Scientist: What surface does the binder cover on this target, a VapC family toxin of a type II toxin-antitoxin system from a Thorarchaeota archaeon?

Colleague: A patch of helices, strands and loops, mixing hydrophobic and charged side chains. All structures and outcomes here are computed, with no experimental check.

Scientist: The target sequence is MKPVCLDTTLLVDLERGIPSAKEEIERLLTESYRLSTTTINIFEMAFGAHKSRKTKQNIKALMALTEDLDLWDFDLKSGFLAGELLHKLELKGTSIGFRDVFIASIAITRGCNRIVTSNVKDFKRIPGIIPIPYGQT

The starting binder, a 90-residue minibinder, is EEEEEEFEAETERQAAMLLKVEVRHLAKRDDGGDDEEIEREARKIYRSLANRVEKRAIRREARRAKGNPRRSRIYNILLDAFEEEEEEEE

Folding the sequences together gives this model.
């Protein structure tokens, strides 16, 4: 019953048929993880779909994907945490994007510290997050 | 007890996500693909995911796919494999 957060990189690779993304999802299901993502991740995928030549097709695929995942909103509590985390990281001289902090804050407020991503280096710098790579390094 | 049952049902529902993705990928492999290869690949999908997805879910997705002949065919192969396995277990 452990939650795990699926980052945009994993979801995109899954839709592209990347074998390591499929294998990671199979592993998570076998280990009875509860698969989740955030509305920040949905925003990124929706923006990418609108930039593509197959907007309607990609939006349909995105909507189908959201039917099967737990979706976590960027709510009041996660907003406060994101502000705190970003400030702490800036004090340490860490250059980090807002999206990573928003996603991490949403996951933490839901009791989730595992984020499956290819952006391991960025998420590793956020306290309280265990980034989970997929595929060969 | 009731929370345990909801968790198991939700996990089975989330397995349907991977099934749907796999079927879309196989359907998109329209490289003039061999019908036998599509059959073989669809049965691989069945073997890897069938014990985690209910037959009703596969039927539902087959109905949703009627506007796409290739996806519909793949789902029907999955349903055939499911029925064949049920008969063998008798």
């Amino acid at each position: 019953m452990k939650p795990v957060c699926l980052d945009t990189t994993l979801l995109v690779d899954l839709e592209r048929g990347i074998p390591s993304a499929k294998e990671e999802i199979e592993r998570l299901l076998t280990e009875s993880y509860r698969l989740s993502t955030t509305t920040i991740n949905i925003f990124e995928m929706a923006f990418g779909a609108h930039k593509s030549r197959k907007t309607k097709q990609n939006i349909k695929a995105l909507m189908a994907l959201t039917e099967d995942l737990d979706l976590w909103d960027f709510d009041l509590k996660s907003g406060f945490l994101a502000g705190e985390l970003l400030h702490k990281l800036e004090l340490k001289g860490t250059s980090i994007g807002f999206r990573d902090v928003f996603i991490a804050s949403i996951a933490i407020t839901r009791g989730c510290n595992r984020i499956v991503t290819s952006n391991v280096k960025d998420f590793k710098r956020i306290p309280g997050i265990i980034p989970i790579p997929y595929g060969q390094t | 007890e009731e929370e345990e049952e909801e968790f198991e049902a939700e996990t089975e529902r989330q397995a349907a996500m991977l099934l749907k993705v796999e079927v879309r990928h196989l359907a998109k492999r329209d490289d003039g693909g061999d019908d036998e290869e599509i059959e073989r690949e669809a049965r691989k999908i069945y073997r890897s995911l069938a014990n985690r997805v209910e037959k009703r879910a596969i039927r539902r997705e087959a109905r949703r796919a009627k506007g796409n002949p290739r996806r519909s065919r793949i789902y029907n192969i999955l349903l055939d494999a499911f029925e064949e396995e049920e008969e063998e277990e008798e």

Each step makes replacements in the working design, the best binder so far. With glutamine 14 to alanine and serine 48 to phenylalanine, does it bind the target more tightly or more weakly?

Colleague: More weakly, by prediction. Neither this variant nor the start has a reliable position on the target, so contacts cannot say why.

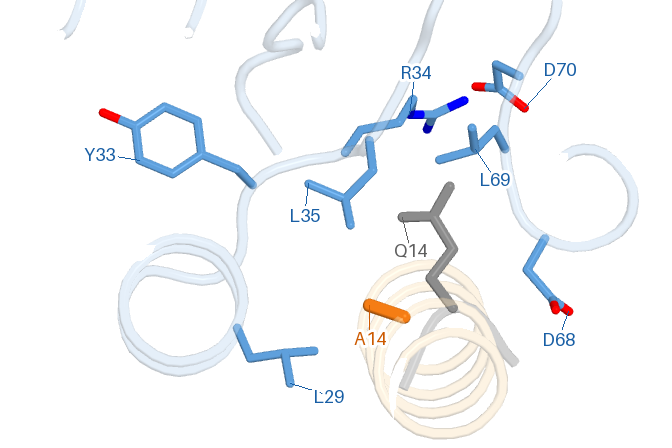
Glutamine 14 to alanine near target Leu29, Arg34 and Leu35, with old side chains gray, new ones orange and target residues blue. In every panel, a dashed line is a polar contact in that particular model; the discussion ignores those that don't recur across predictions.

Scientist: Would leucine 18 to aspartate with glutamate 22 to isoleucine give me a better binder?

Colleague: No, a worse one is predicted. These swap charged and hydrophobic character along the first helix, but the placement stays uncertain.

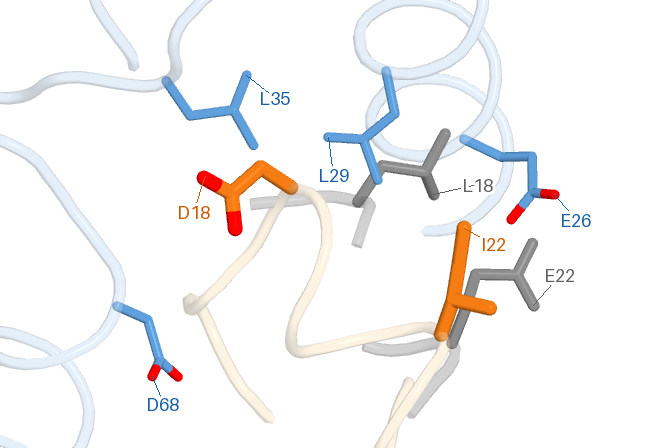
Leucine 18 to aspartate and glutamate 22 to isoleucine near target Glu26 and Leu29, with the old binder overlaid on the new pose.

Scientist: Do methionine 17 to tyrosine, histidine 25 to arginine and serine 48 to histidine exceed, retain or fall short of the working design's binding?

Colleague: They fall short in the prediction. All three side chains grow, with no dependable interface to interpret.

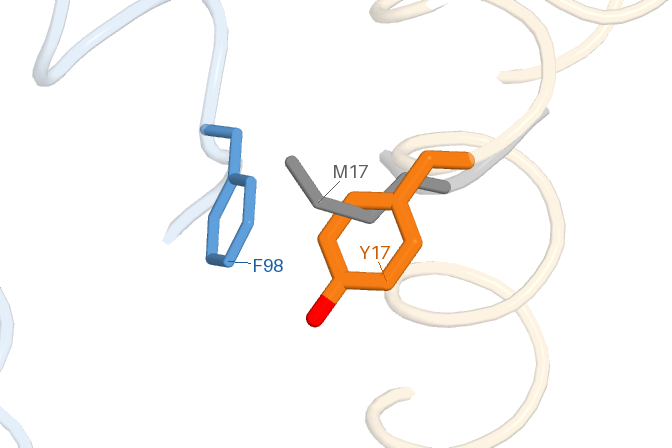
Methionine 17 to tyrosine near target Phe98, with the old binder overlaid on the new pose.

Scientist: Would glutamine 14 to asparagine, alanine 15 to aspartate and leucine 18 to phenylalanine help or hurt?

Colleague: They are expected to hurt. The binder's position remains unsettled, leaving the cause unclear.

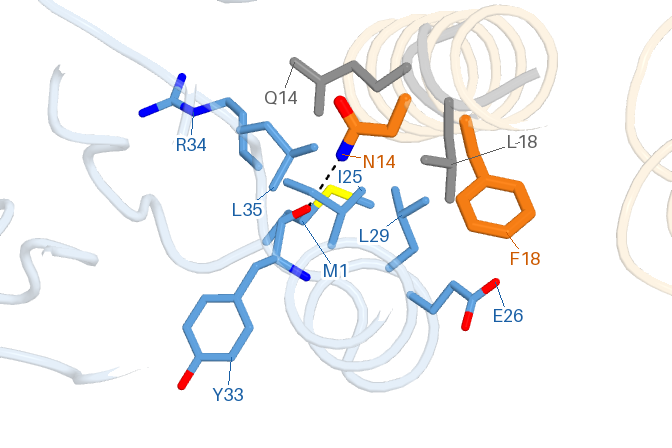
Glutamine 14 to asparagine and leucine 18 to phenylalanine near target Ile25, Leu29 and Leu35.

Scientist: Does a variant with phenylalanine 7 to arginine and arginine 64 to lysine outperform the working design?

Colleague: Yes, it is predicted to, and both replacements carry forward. A defined pose appears: binder Arg7 rests against target Met1, and Lys64, in the binder's third helix, forms a salt bridge with target Glu67. Either replacement could be responsible.

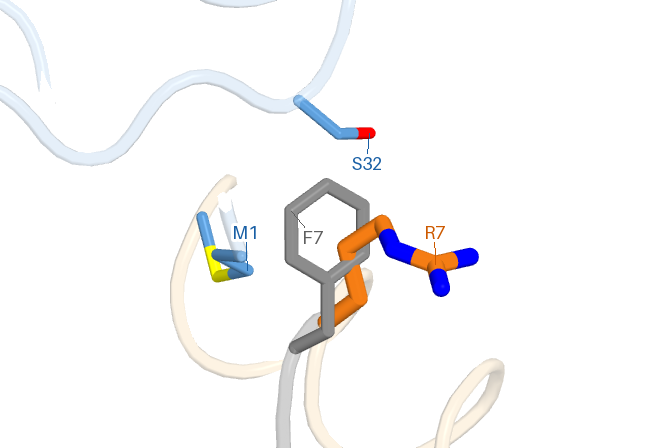
Phenylalanine 7 to arginine near target Met1 and Ser32, with the old binder overlaid on the new pose.

Scientist: How does affinity compare with arginine 7 to phenylalanine, leucine 18 to phenylalanine and arginine 24 to isoleucine?

Colleague: Predicted affinity falls far short, and the pose becomes unreliable. In the working design, binder Leu18 lies against target Ile25, Glu26 and Leu29, while binder Arg24 pairs with target Glu15 and touches Ala61. Losing that charge pair may matter, as may undoing Arg7.

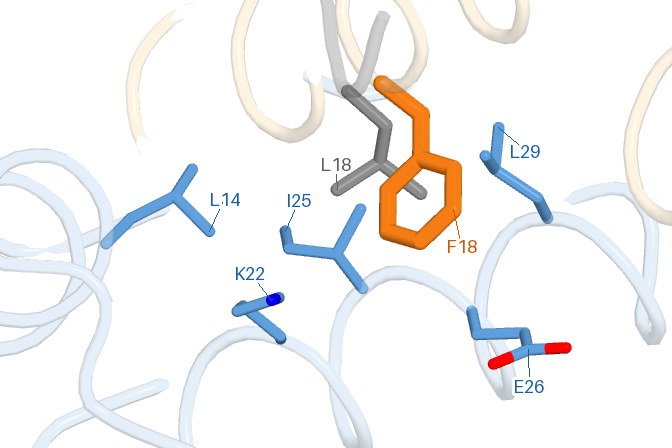
Leucine 18 to phenylalanine near target Ile25, Glu26 and Leu29.

Scientist: Does binding improve or drop with arginine 13 to glutamine, leucine 18 to isoleucine and glutamate 22 to valine?

Colleague: It drops sharply in the prediction, with no trustworthy pose. Removing binder Arg13's charge near target Arg34 should ease repulsion, but binder Glu22 gives up its salt bridge with target Lys22. Isoleucine and valine also branch near the backbone, which may strain the helix.

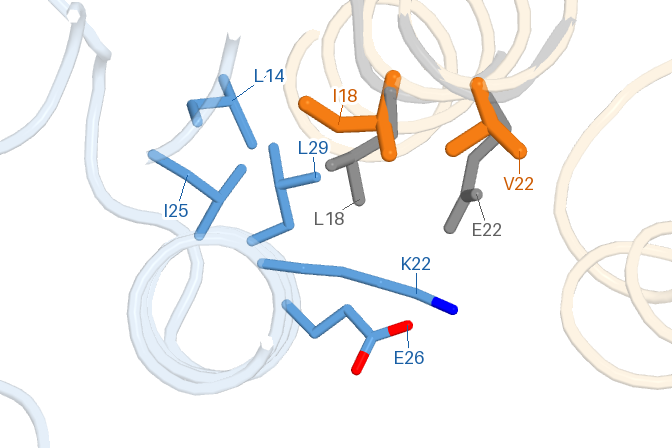
Leucine 18 to isoleucine and glutamate 22 to valine near target Lys22 and Ile25, with the variant overlaid on the earlier pose.

Scientist: Would glutamine 14 to alanine and serine 48 to phenylalanine give a better binder on this working design?

Colleague: No, a far worse one is predicted, without a settled placement. Binder Gln14 hydrogen-bonds to the backbone of target Leu35 and Asp68, which alanine's side chain cannot do. Ser48, in the binder's second helix, only grazes target Lys22, and a ring there might crowd it.

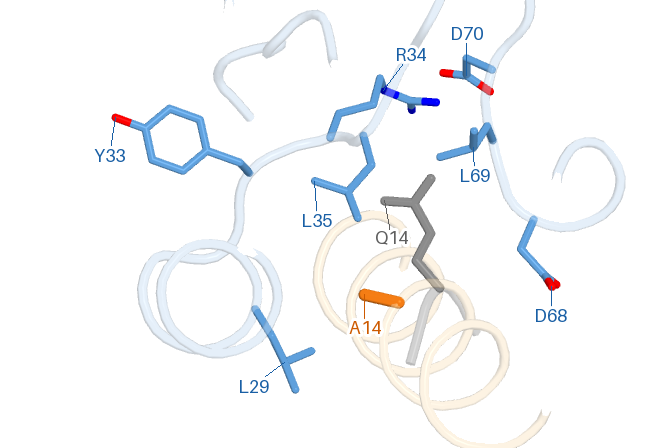
Glutamine 14 to alanine near target Leu35 and Asp68.

Scientist: Does glutamine 14 to alanine with methionine 17 to valine retain the binding?

Colleague: It is predicted to fall short, and the pose is uncertain. Binder Met17 reaches target Ile25, Leu65, Asp68 and Leu69, so shortening both residues may leave this largely hydrophobic patch underfilled.

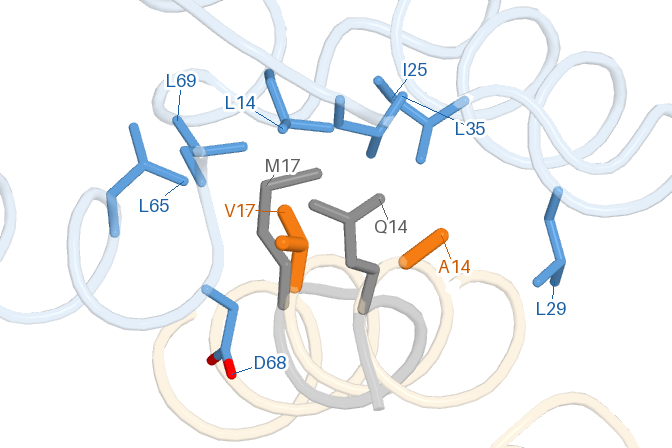
Methionine 17 to valine and glutamine 14 to alanine near target Leu35, Leu65 and Leu69.

Scientist: Would methionine 17 to isoleucine, lysine 20 to leucine and arginine 24 to asparagine help or hurt?

Colleague: They hurt greatly in the prediction, leaving no reliable pose. Binder Lys20 forms salt bridges with target Glu67 and Asp68 and hydrogen-bonds to the Ala64 backbone. Removing its charge and Arg24's plausibly leaves target acids without partners.

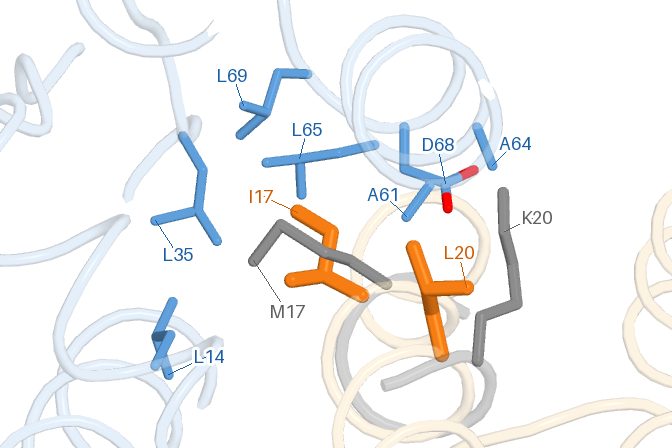
Methionine 17 to isoleucine and lysine 20 to leucine near target Ala64, Leu65 and Asp68.

Scientist: Do glutamine 14 to lysine, methionine 17 to isoleucine and arginine 24 to glutamine outperform the working design?

Colleague: No, they are expected to underperform, and the placement is again doubtful. Backbone hydrogen bonds, hydrophobic packing and the salt bridge to target Glu15 are all at stake, so no single cause stands out.

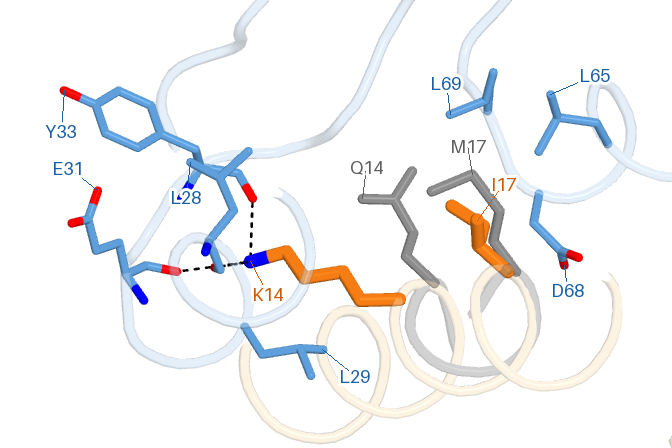
Glutamine 14 to lysine and methionine 17 to isoleucine near target Leu29, Tyr33 and Leu65.

Scientist: How does affinity compare with glutamate 10 to glutamine, glutamate 22 to glutamine and histidine 25 to valine?

Colleague: Predicted affinity is far higher, and all three join the working design. Binder Gln10 still touches target Met1 and Arg34, giving up the Arg34 salt bridge but escaping repulsion from Asp70. Binder Gln22 stays against target Lys22 without a charge pair. Binder Val25 trades histidine's hydrogen bond to the target Glu15 backbone for packing against Gly17 as well as Glu15. Less repulsion and a closer fit may outweigh the lost bonds.

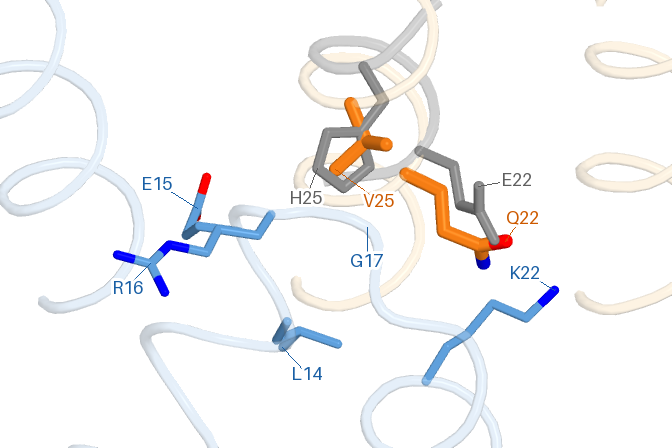
Histidine 25 to valine and glutamate 22 to glutamine near target Glu15, Gly17 and Lys22.

Scientist: Does binding improve or drop with arginine 7 to methionine and leucine 18 to phenylalanine?

Colleague: Neither, it is predicted to be about the same, so the working design stays. Binder Met7 keeps the contact with target Met1. Binder Phe18 adds target Lys22 and Glu26 to Ile25 and Leu29, while other contacts slip away. The ring apparently fits without a net gain.

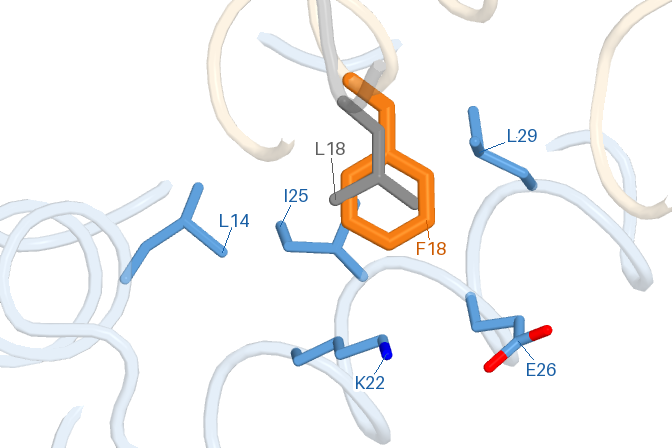
Leucine 18 to phenylalanine near target Lys22, Ile25, Glu26 and Leu29.

Scientist: Would lysine 20 to arginine and arginine 52 to threonine give me a better binder?

Colleague: No, the prediction is far worse. Binder Arg20 keeps the salt bridge to target Asp68, but Thr52 loses arginine's hydrogen bond to target Thr30 and makes no lasting contact. Binder Lys28 also lets go of target Glu15. Position 52 may need more reach, though Arg20 could share the blame.

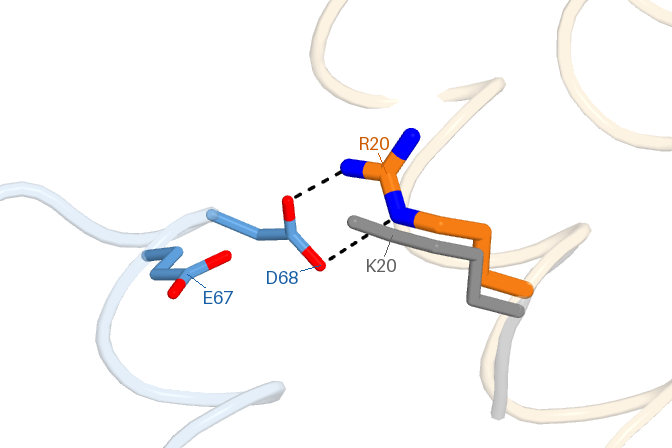
Lysine 20 to arginine near target Glu67 and Asp68.

Scientist: Do threonine 11 to glutamine, glutamine 14 to alanine and arginine 52 to tyrosine exceed, retain or fall short of the current binding?

Colleague: They exceed it in the prediction and all carry forward. Binder Thr11 only brushes target Met1, whereas Gln11 hydrogen-bonds to target Ser32 and the Leu29 backbone. Binder Ala14 gives up backbone bonds to target Tyr33 and Leu35 but nestles against Leu29 and Leu35. Binder Tyr52 leaves target Thr30 to cover Leu29. These new neighbors may explain why alanine works here after appearing in poorer variants.

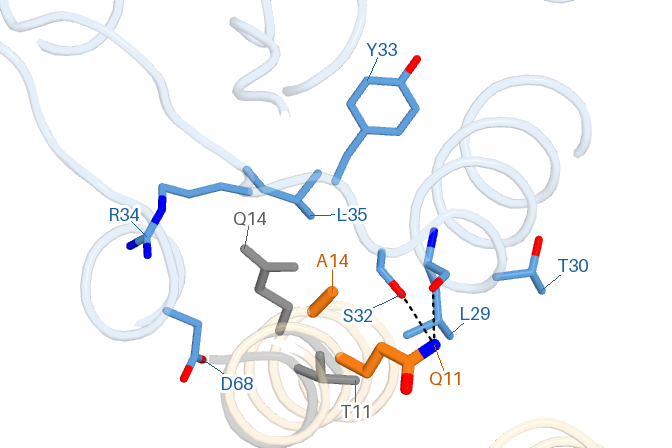
Glutamine 14 to alanine and threonine 11 to glutamine near target Leu29, Ser32 and Leu35.

Scientist: Would methionine 17 to valine, glycine 67 to aspartate and aspartate 80 to arginine help or hurt?

Colleague: Neither, really, by prediction, so none is kept. Binder Val17 touches only target Asp68, losing Leu14, Ile25, Leu65 and Leu69. Asp67, in a binder loop, skims target Lys60, and Arg80, in the fourth helix, makes no lasting contact. The contacts do not explain why losing so much packing costs so little.

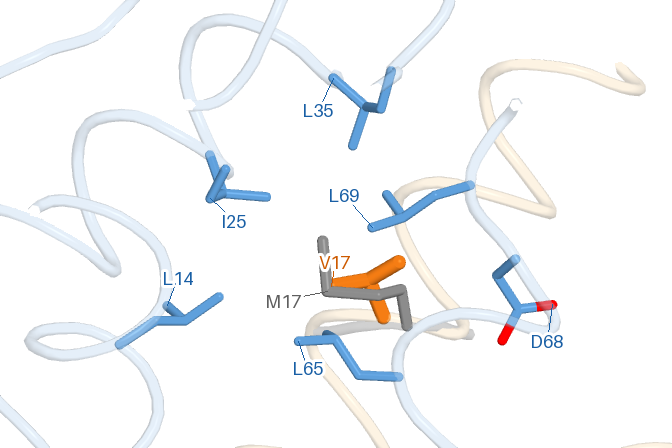
Methionine 17 to valine near target Leu14, Ile25, Leu65, Asp68 and Leu69.

Scientist: Which design comes out best overall?

Colleague: The one with Arg7, Gln10, Gln11, Ala14, Gln22, Val25, Tyr52 and Lys64. It has a confidently modelled interface and is predicted to bind far better than the start: EEEEEEREAQQERAAAMLLKVQVRVLAKRDDGGDDEEIEREARKIYRSLANYVEKRAIRREARKAKGNPRRSRIYNILLDAFEEEEEEEE

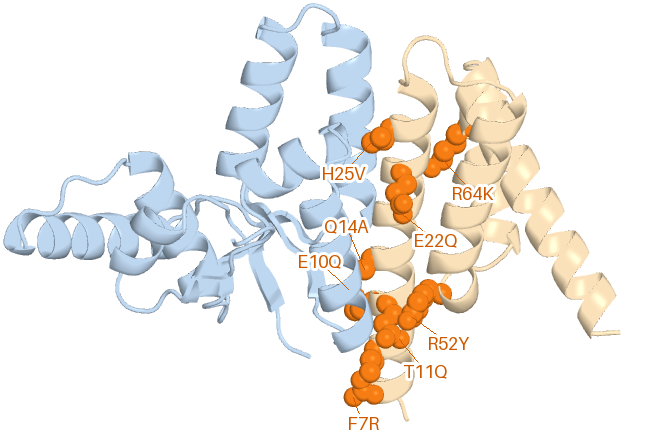
The final complex, with the target pale blue, the binder pale orange and side chains that differ from the start as orange spheres.

Scientist: So what does this target want from a binder?

Colleague: The predictions favor one main helix with a hydrophobic center and polar edges. Binder Ala14, Met17, Leu18 and Val21, helped by Tyr52, cover target Leu14, Ile25, Leu29, Leu35, Leu65 and Leu69, with some latitude at binder positions 17 and 18. Binder Gln11 supplies hydrogen bonds beside this patch.

Positive side chains meet the target's acids: Arg13 with Asp70, Lys20 with Glu67 and Asp68, Arg24 with Glu15, and Lys64 with Glu67. Binder Glu6 pairs with target Arg34, while neutral glutamines at 10 and 22 and a compact valine at 25 are favored as a group.

The predictions caution against removing the charge at binder position 20 or 24, putting phenylalanine at 7 or 48, shortening 52, or trimming 14 without support nearby. Every replacement comes with others, so these preferences are inferred from combinations.